Biochemist: The site mixes charged side chains, many of them arginines and lysines, with exposed hydrophobic ones. How does a small helical protein satisfy the charges and still cover the greasy patches? Our target is a YprB ribonuclease H-like domain-containing protein from Chloroflexota, possibly just one domain of it.

The target sequence: MTTSSPEDETINIIYFDLETQRTFDEVGGRANIRKLGLAAAVTYSTAMAAYHRYTEDRVKELIEELKSADLVVGYNVLKFDYEVLRRYTDEPLDQLPTLDMMQYLAQRLGFRPSLDSVATATLQISKSADGLQAVRWYRQGLIDEVLDYCEKDVEITKRVYEYGKRHRFVYYWDKQYQRQMVPVNW

The starting 68-residue minibinder: MARVALELLFLLETEPFSEAKRKIKEDPEFQRFVKKYGLDPNDLDEVYDYAEQYVRAHPEELEELLNQ

The two are predicted to dock like this:
């Protein structure tokens, strides 16, 4: 009987997205990004094969899950989501092992394709209108609906990453709304 | 201001960074937006994040625009 090698262990990838309580107008501009406040966050952990949902009262648990990851995957997470979370921790979150797919694609393309552009072009799915509803849901105190919307974005983030990991490219829509391919090696 | 934010997003999502910087500096409406919200037109990450958040934060303004 042979033992398996340690190199065969599966890594824990955590897909992540959040929604904020406030707007830049309410807090006095982007310099006050840490005053936006956490409304909702969702993760998907490959090690647990599960989604996890967080509101502000559980933000310390969210941060501990992100710290446990072998890789955190998100879309614009380095410049936005981690800055929102710095209100709640002194941890240098930008030192976490992170793939920010927006940053990755921008470096290759010279512009920032939206997640909707990449997701609809790559996965051949319809664009969701829930983004406008999510703002209304939060303003009405409908936190479960905001969490549901956030979870859909995490699922889409996961599916885009998995597609690019398997196929070594993703698609996006260009200025003329034509589907273009960009190689990825994440 | 929702229209200008949407136009900034489209610009930043589809055009090379150097062209985007030039257009932001040359267009009076983009300059008005950047000045009003204290944004650095050379920091395209800052401009992008603000414009995206603006659209999400003002759904009534956006709906008004779409219903014209």
């Amino acid at each position: 009987m042979t033992t398996s090698s340690p190199e065969d262990e599966t890594i824990n990838i955590i897909y992540f997205d959040l929604e904020t309580q406030r707007t830049f107008d309410e807090v006095g501009g982007r310099a006050n990004i840490r005053k936006l406040g956490l409304a909702a966050a969702v993760t998907y952990s490959t090690a647990m094969a599960a989604y996890h949902r967080y509101t502000e009262d559980r933000v310390k648990e969210l941060i501990e899950e992100l710290k446990s990851a072998d890789l955190v995957v998100g879309y614009n997470v380095l410049k936005f989501d981690y800055e929102v979370l710095r209100r709640y921790t002194d941890e240098p979150l930008d030192q976490l092992p992170t793939l920010d797919m927006m940053q990755y694609l921008a470096q290759r393309l010279g512009f920032r394709p939206s997640l909707d552009s990449v997701a609809t072009a790559t996965l051949q799915i319809s664009k969701s209108a829930d983004g406008l509803q999510a703002v209304r849901w939060y303003r009405q105190g409908l936190i479960d609906e905001v969490l549901d919307y956030c979870e859909k974005d995490v699922e889409i983030t996961k599916r885009v990453y998995e597609y690019g990991k398997r196929h070594r490219f993703v698609y996006y829509w260009d200025k003329q709304y034509q589907r273009q391919m960009v190689p990825v090696n994440w | 201001m929702a229209r200008v934010a949407l136009e900034l997003l489209f610009l930043l999502e589809t055009e090379p960074f150097s062209e985007a910087k030039r257009k932001i500096k040359e267009d009076p409406e983009f300059q008005r937006f950047v000045k009003k919200y204290g944004l650095d037109p050379n920091d395209l990450d800052e401009v992008y994040d603000y414009a995206e958040q603006y659209v999400r934060a003002h759904p009534e303004e956006l709906e008004e625009l779409l219903n014209q």

Structural biologist: Every structure and binding outcome here is a prediction, and nothing is measured. Each trial changes the baseline, meaning the best design so far, and is compared with it.

Biochemist: What does L62→A do, in the binder's helix 5?

Structural biologist: It is predicted to improve binding greatly and becomes the baseline. Alanine still rests against target L132, and binder P59 now joins it. Binder Q53 trades target T23 for F80, while binder F10 reaches target Y177. The smaller side chain may let the helix settle closer.

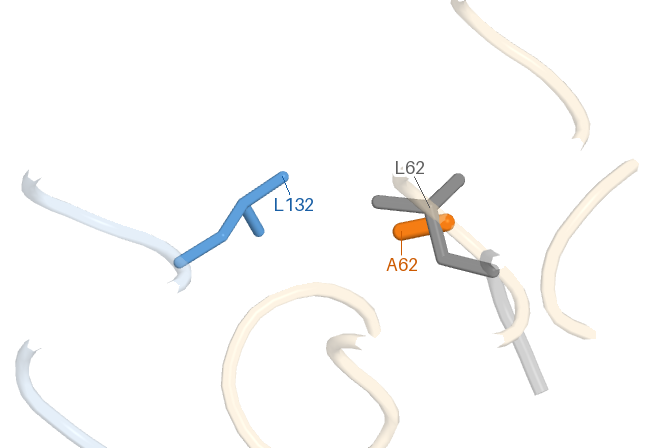
L62→A beside target L132, with the old side chain gray, the new one orange and target residues blue. Only one of the repeated predictions is pictured each time, with dashes for its possible hydrogen bonds; the text counts only contacts that most of the models share.

Biochemist: And P59→W, in the same helix?

Structural biologist: That design is less likely to bind, by the model, so the baseline stays. Tryptophan keeps proline's contact with target L132 and adds Q133, but binder A62 loses L132. The bulky ring may prop the helix away.

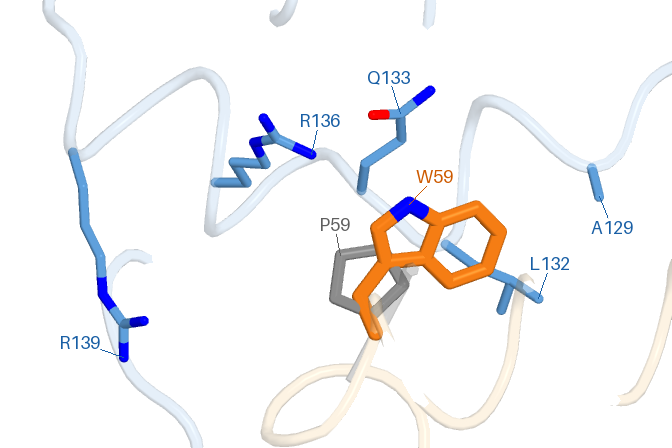
P59→W with target L132, Q133, R136 and R139.

Biochemist: How about A57→E, at the end of helix 4?

Structural biologist: Predicted binding suffers badly, and we discard it. Alanine lies against target T23, whereas with glutamate the model cannot place the binder reliably. A longer, acidic side chain probably fits poorly so near target D25.

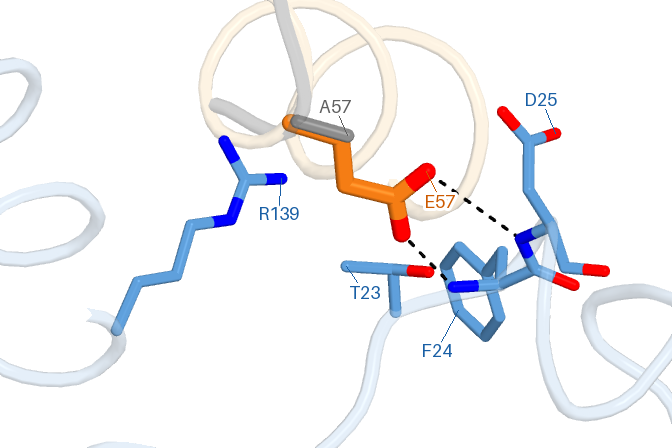
A57→E with target T23, F24, D25 and R139.

Biochemist: Take L12→M and E13→Q in helix 1, with L44→Q and Y50→L in helix 4.

Structural biologist: Predicted binding is essentially unchanged, and the baseline stands. M12 preserves the backbone hydrogen bond to target R112, which Q13 and Q44 now also engage. L50 keeps target F24 but gives up G29 and the hydrogen bond to D25, and binder F17 leaves target G110. Gains and losses may cancel.

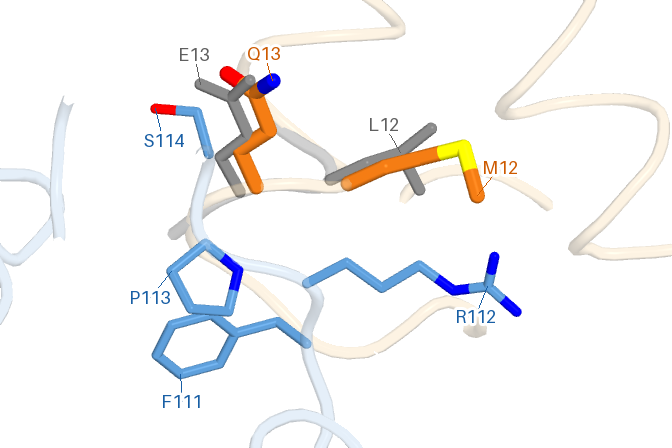
E13→Q and L12→M with target F111, R112, P113 and S114.

Biochemist: What about L12→Q alone?

Structural biologist: The model makes binding far less likely, so leucine stays. No dependable bound arrangement emerges. Leucine's hydrogen bond to target R112 uses the backbone, which glutamine could equally supply, so I infer that a hydrophobic side chain helps hold this stretch in position.

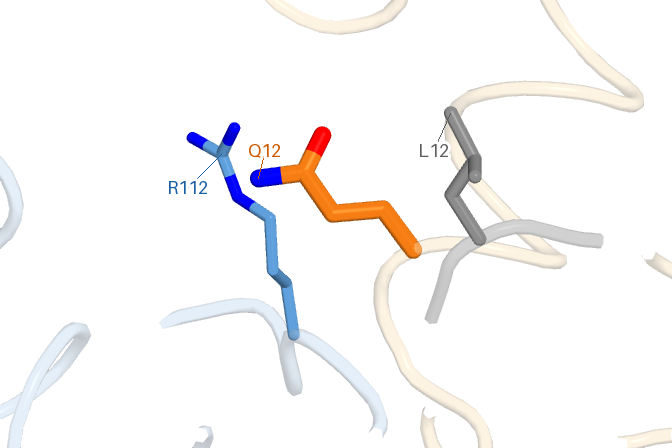
L12→Q laid onto the baseline's pose, beside target R112.

Biochemist: Suppose we pair R56→K with A57→G in helix 4.

Structural biologist: Together they are predicted to improve binding, and both carry forward. Lysine keeps arginine's salt bridge to target E19, while glycine only grazes target T23, where alanine packed. Binder Y50 loses its hydrogen bond to target D25. Smaller residues may ease the fit, but the contacts show no obvious gain.

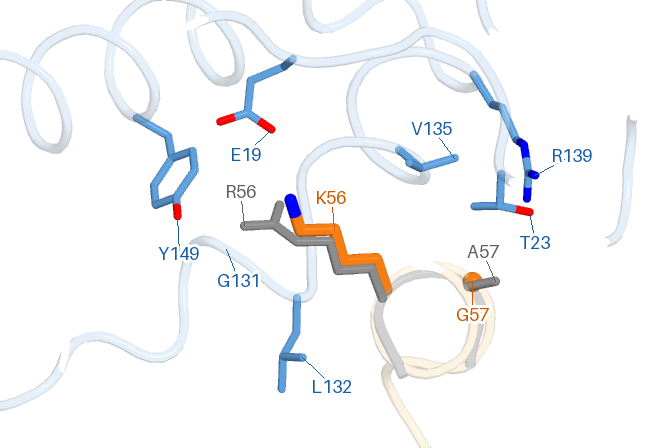
R56→K and A57→G with target E19, T23, V135 and R139.

Biochemist: Then L12→I, with K21→R in helix 2 and R32→E in helix 3?

Structural biologist: This design is more likely to bind, by the model, and takes over as baseline. Isoleucine retains the backbone bond to target R112 and now packs against that residue, as does binder F17. Positions 21 and 32 make no lasting target contact before or after. Better packing is a plausible cause, though no change is isolated.

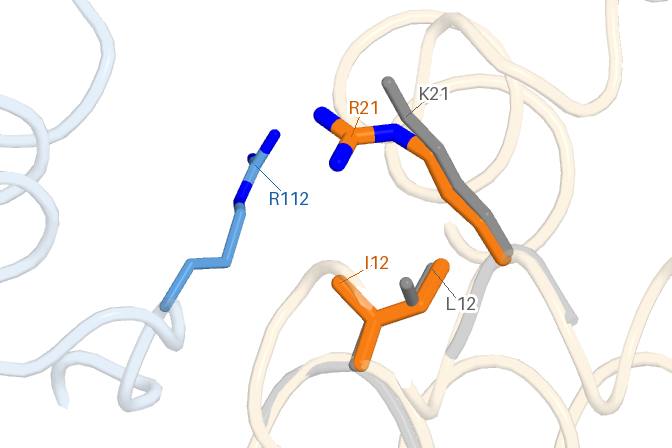
L12→I and K21→R, with target R112.

Biochemist: What comes of D49→S in helix 4 and L66→S in helix 5?

Structural biologist: They are predicted to impair binding severely, and neither is kept. Aspartate forms salt bridges with target R30 and R112 and hydrogen-bonds to N76; short, neutral serine merely brushes target F24 and N76. Position 66 loses a faint touch on target L132. Binder E46 picks up target R30, but I suspect it cannot replace the missing carboxylate.

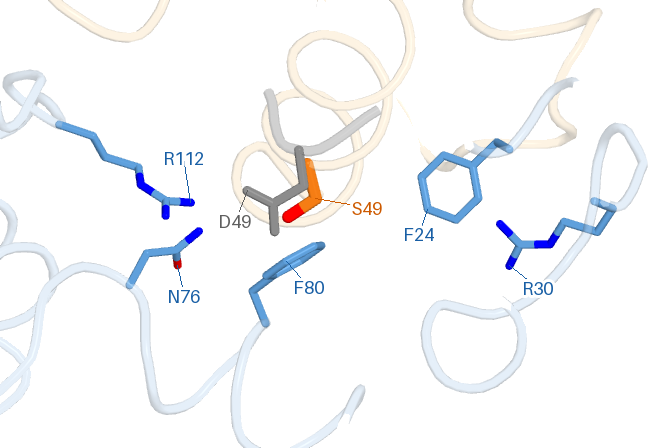
D49→S with target F24, R30, N76 and R112.

Biochemist: Position 57 is now glycine. What does G57→E give?

Structural biologist: A large drop in predicted binding, so glycine remains. Where glycine skims target T23 and R139, glutamate packs against T23 and makes hydrogen bonds involving F24 and R139. But it brings negative charge near target D25, and binder D49 loses target R30. Repulsion and crowding probably outweigh the added contacts.

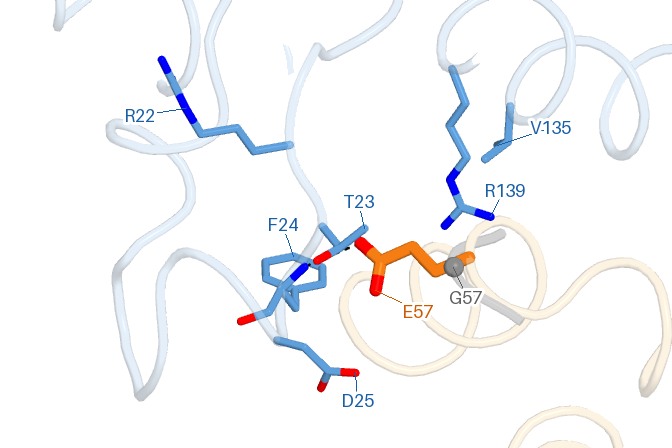
G57→E with target T23, F24, D25 and R139.

Biochemist: Consider D49→E, V55→A and K56→R, all in helix 4.

Structural biologist: The set is predicted to impair binding and is dropped. E49 keeps aspartate's partners, position 55 still grazes target L132, and R56 holds target E19 while adding a hydrogen bond to G131's backbone. However, binder F17, D45 and Q53 lose target A106, K79 and F80, respectively. Longer side chains may preserve charge pairs while displacing their neighbours.

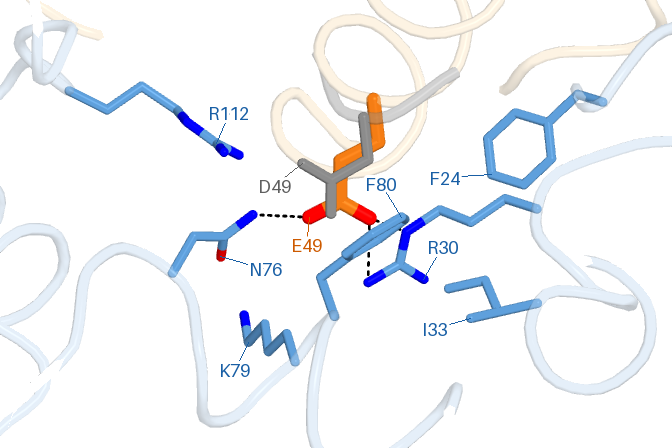
D49→E with target R30, N76, K79 and R112.

Biochemist: And F10→R in helix 1, Y37→F in helix 3, H58→R in a loop and E60→D in helix 5?

Structural biologist: Binding becomes more likely, by the model, and this is our new baseline. Phenylalanine only packed against target K175 and Y177; R10 hydrogen-bonds to K175's backbone and to Y177, still packing on the latter. Glancing contacts become salt bridges, from R58 to target D25 and D60 to target R136. Binder P59 gains a backbone hydrogen bond to R136, while position 37 stays clear. Better polar pairing probably helps, but the credit cannot be divided.

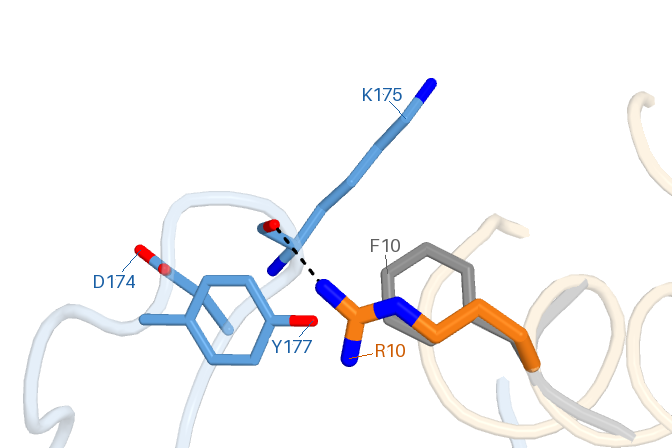
F10→R with target D174, K175 and Y177.

Biochemist: How do E13→F and Y50→V fare?

Structural biologist: They sharply impair predicted binding, and the baseline holds. F13 adds target P113 to the existing S114 contact, and V50 keeps target F24 and G29. Yet binder I12 loses its backbone bond to target R112, and binder R10 loses its bond to target K175 and its packing on Y177. Helix 1 may be pushed out of register.

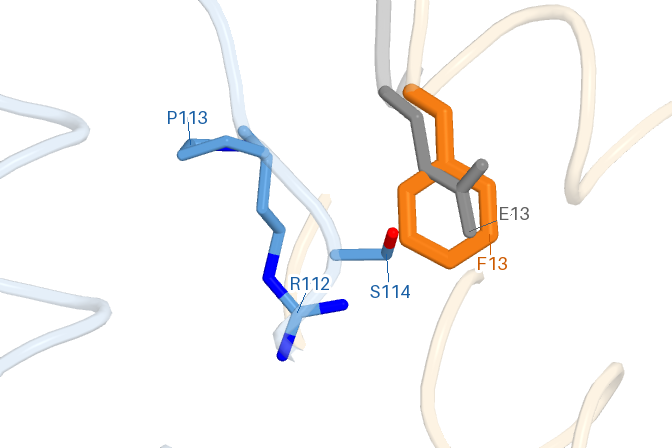
E13→F with target R112, P113 and S114.

Biochemist: What of R10→Y, P59→D and A62→E?

Structural biologist: The model finds this much less likely to bind, so we keep none. Tyrosine retains the backbone bond to target K175 but loses Y177. D59 and E62 abandon target L132, position 59 also leaves R136, and binder R58 parts from target D25. Carboxylates are presumably poor partners for a leucine patch.

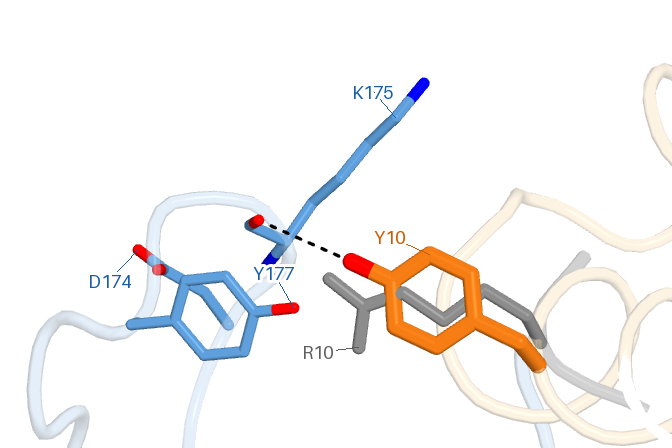
R10→Y with target D174, K175 and Y177.

Biochemist: What if G57→A, R58→H, D60→E and A62→L restore those starting residues?

Structural biologist: Predicted binding falls steeply, and the baseline is retained. A57 packs against target T23 but lacks glycine's backbone bond to R139. H58 offers target D25 a hydrogen bond instead of a salt bridge, and E60 lets go of target R136. L62 still meets target L132, but binder P59 does not, consistent with leucine holding the helix off.

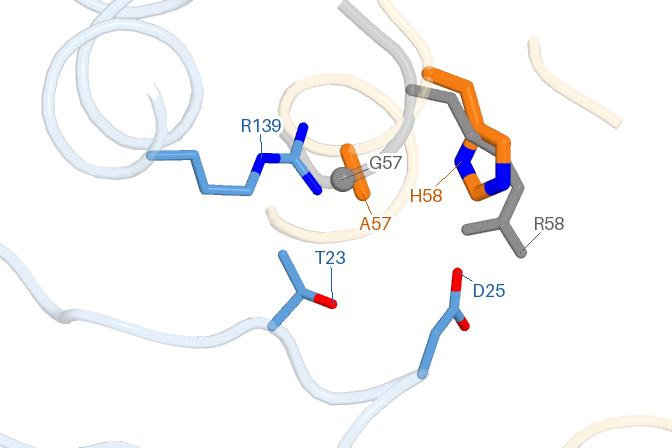
G57→A and R58→H with target T23, D25 and R139.

Biochemist: Suppose aromatics go in, with T14→Y in helix 1, D49→W and D60→Y.

Structural biologist: Binding is far less likely, by the model, and they are set aside. No trustworthy complex is predicted. Threonine packed against target K175, and both aspartates paired with target arginines. Lost charge and added bulk could each be responsible.

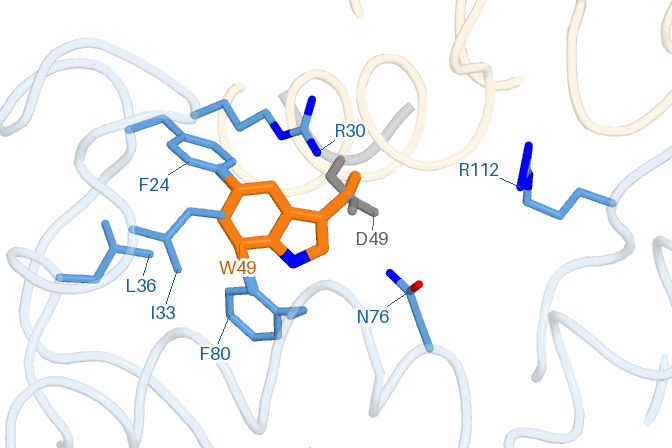
D49→W with target F24, R30, F80 and R112.

Biochemist: What about the loop changes P16→S and R58→N?

Structural biologist: The pair is predicted to impair binding heavily, leaving the baseline in place. Neutral asparagine forfeits the salt bridge to target D25. Serine skims target G110 and F111 as proline did, but binder R10 loses its bond to target K175 and its packing on Y177. A floppier loop may contribute alongside the missing charge.

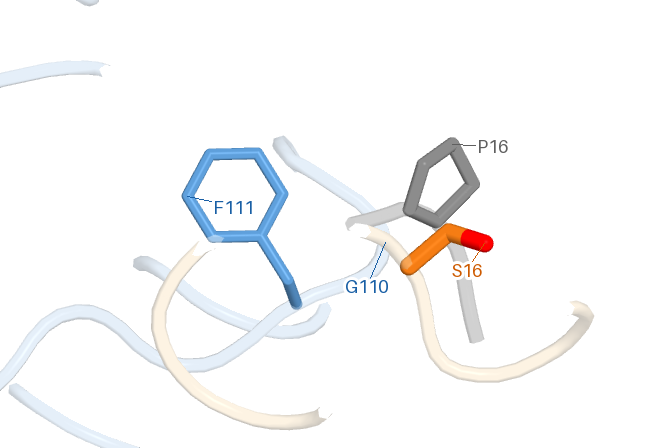
P16→S with target G110 and F111.

Biochemist: And Y50→A and Y54→L in helix 4, with D60→P and E63→D in helix 5?

Structural biologist: Modelled binding is much worse, so these are dropped. A50 keeps target F24 but loses G29, and position 54 remains marginal beside target D25. Positions 60 and 63 both lose their salt bridges to target R136: proline only packs there, and aspartate may be too short. Binder P59 and A62 also leave target L132, suggesting that helix 5 loses its hold.

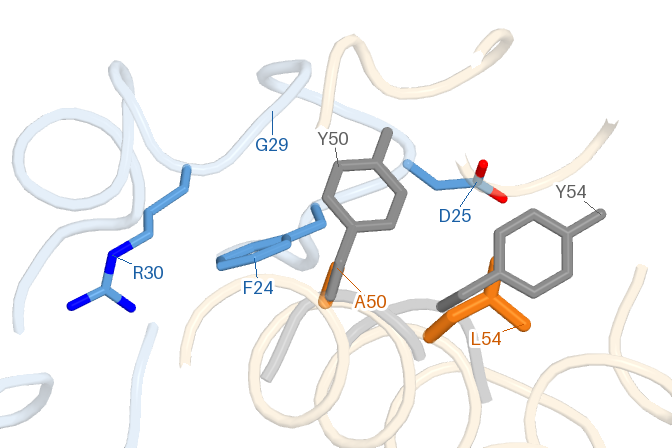
Y50→A and Y54→L with target F24, D25, G29 and R30.

Biochemist: How does P59→V do?

Structural biologist: It is far less likely to bind, by the model, and proline stays. Valine still packs against target L132 and R136 but loses the backbone bond to R136. Binder A62 slips off target L132, and binder Q53 off target T23. As with tryptophan, hydrophobicity seems insufficient; proline's rigid ring probably sets the start of helix 5.

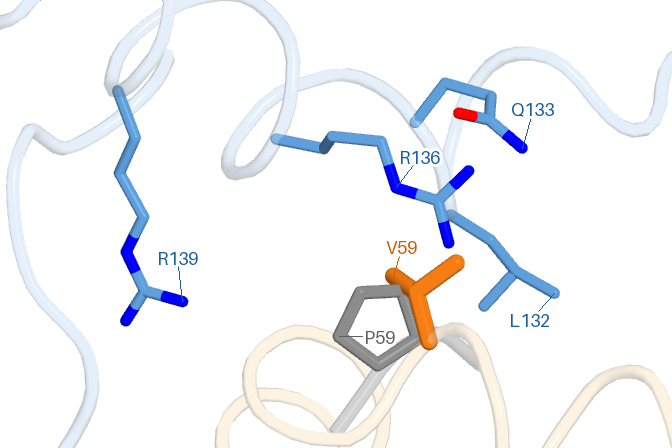
P59→V with target L132, Q133, R136 and R139.

Biochemist: Which design comes out best overall?

Structural biologist: The baseline established by F10→R, Y37→F, H58→R and E60→D, which also carries L62→A, R56→K, A57→G, L12→I, K21→R and R32→E. It is far more likely to bind than the start, by the model, and its interface is confidently predicted.

Its sequence: MARVALELLRLIETEPFSEARRKIKEDPEFQEFVKKFGLDPNDLDEVYDYAEQYVKGRPDEAEELLNQ

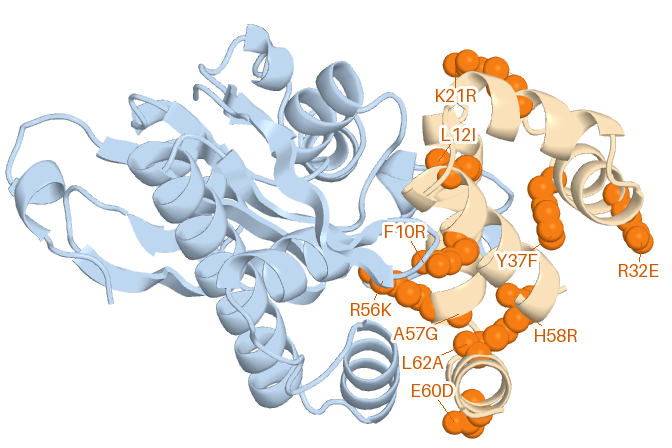
The final complex, with the target pale blue, the binder pale orange and side chains that differ from the start as orange spheres.

Biochemist: So what does this target want from a binder?

Structural biologist: The predictions favor well-placed charges: binder D45 against target K79 and R112, D49 against target R30 and R112, and D60 and E63 against target R136. Binder K56 and R58 answer target E19 and D25, while binder R10 and E15 engage target K175. Support for these comes from contacts and grouped changes, so individual contributions remain uncertain.

They also favor a hydrophobic residue at binder position 12, whose backbone bonds to target R112, with binder F17 covering the target's G110 loop and binder Y50 and Q53 meeting target F24. Over target L132, the clearest preferences are proline at binder position 59 and small alanine at 62, with glycine nearby at 57.

They disfavor glutamate at binder position 57, glutamine at 12, tryptophan or valine at 59, and combinations that strip away salt bridges. An added contact seems worth little when it dislodges the ones around it.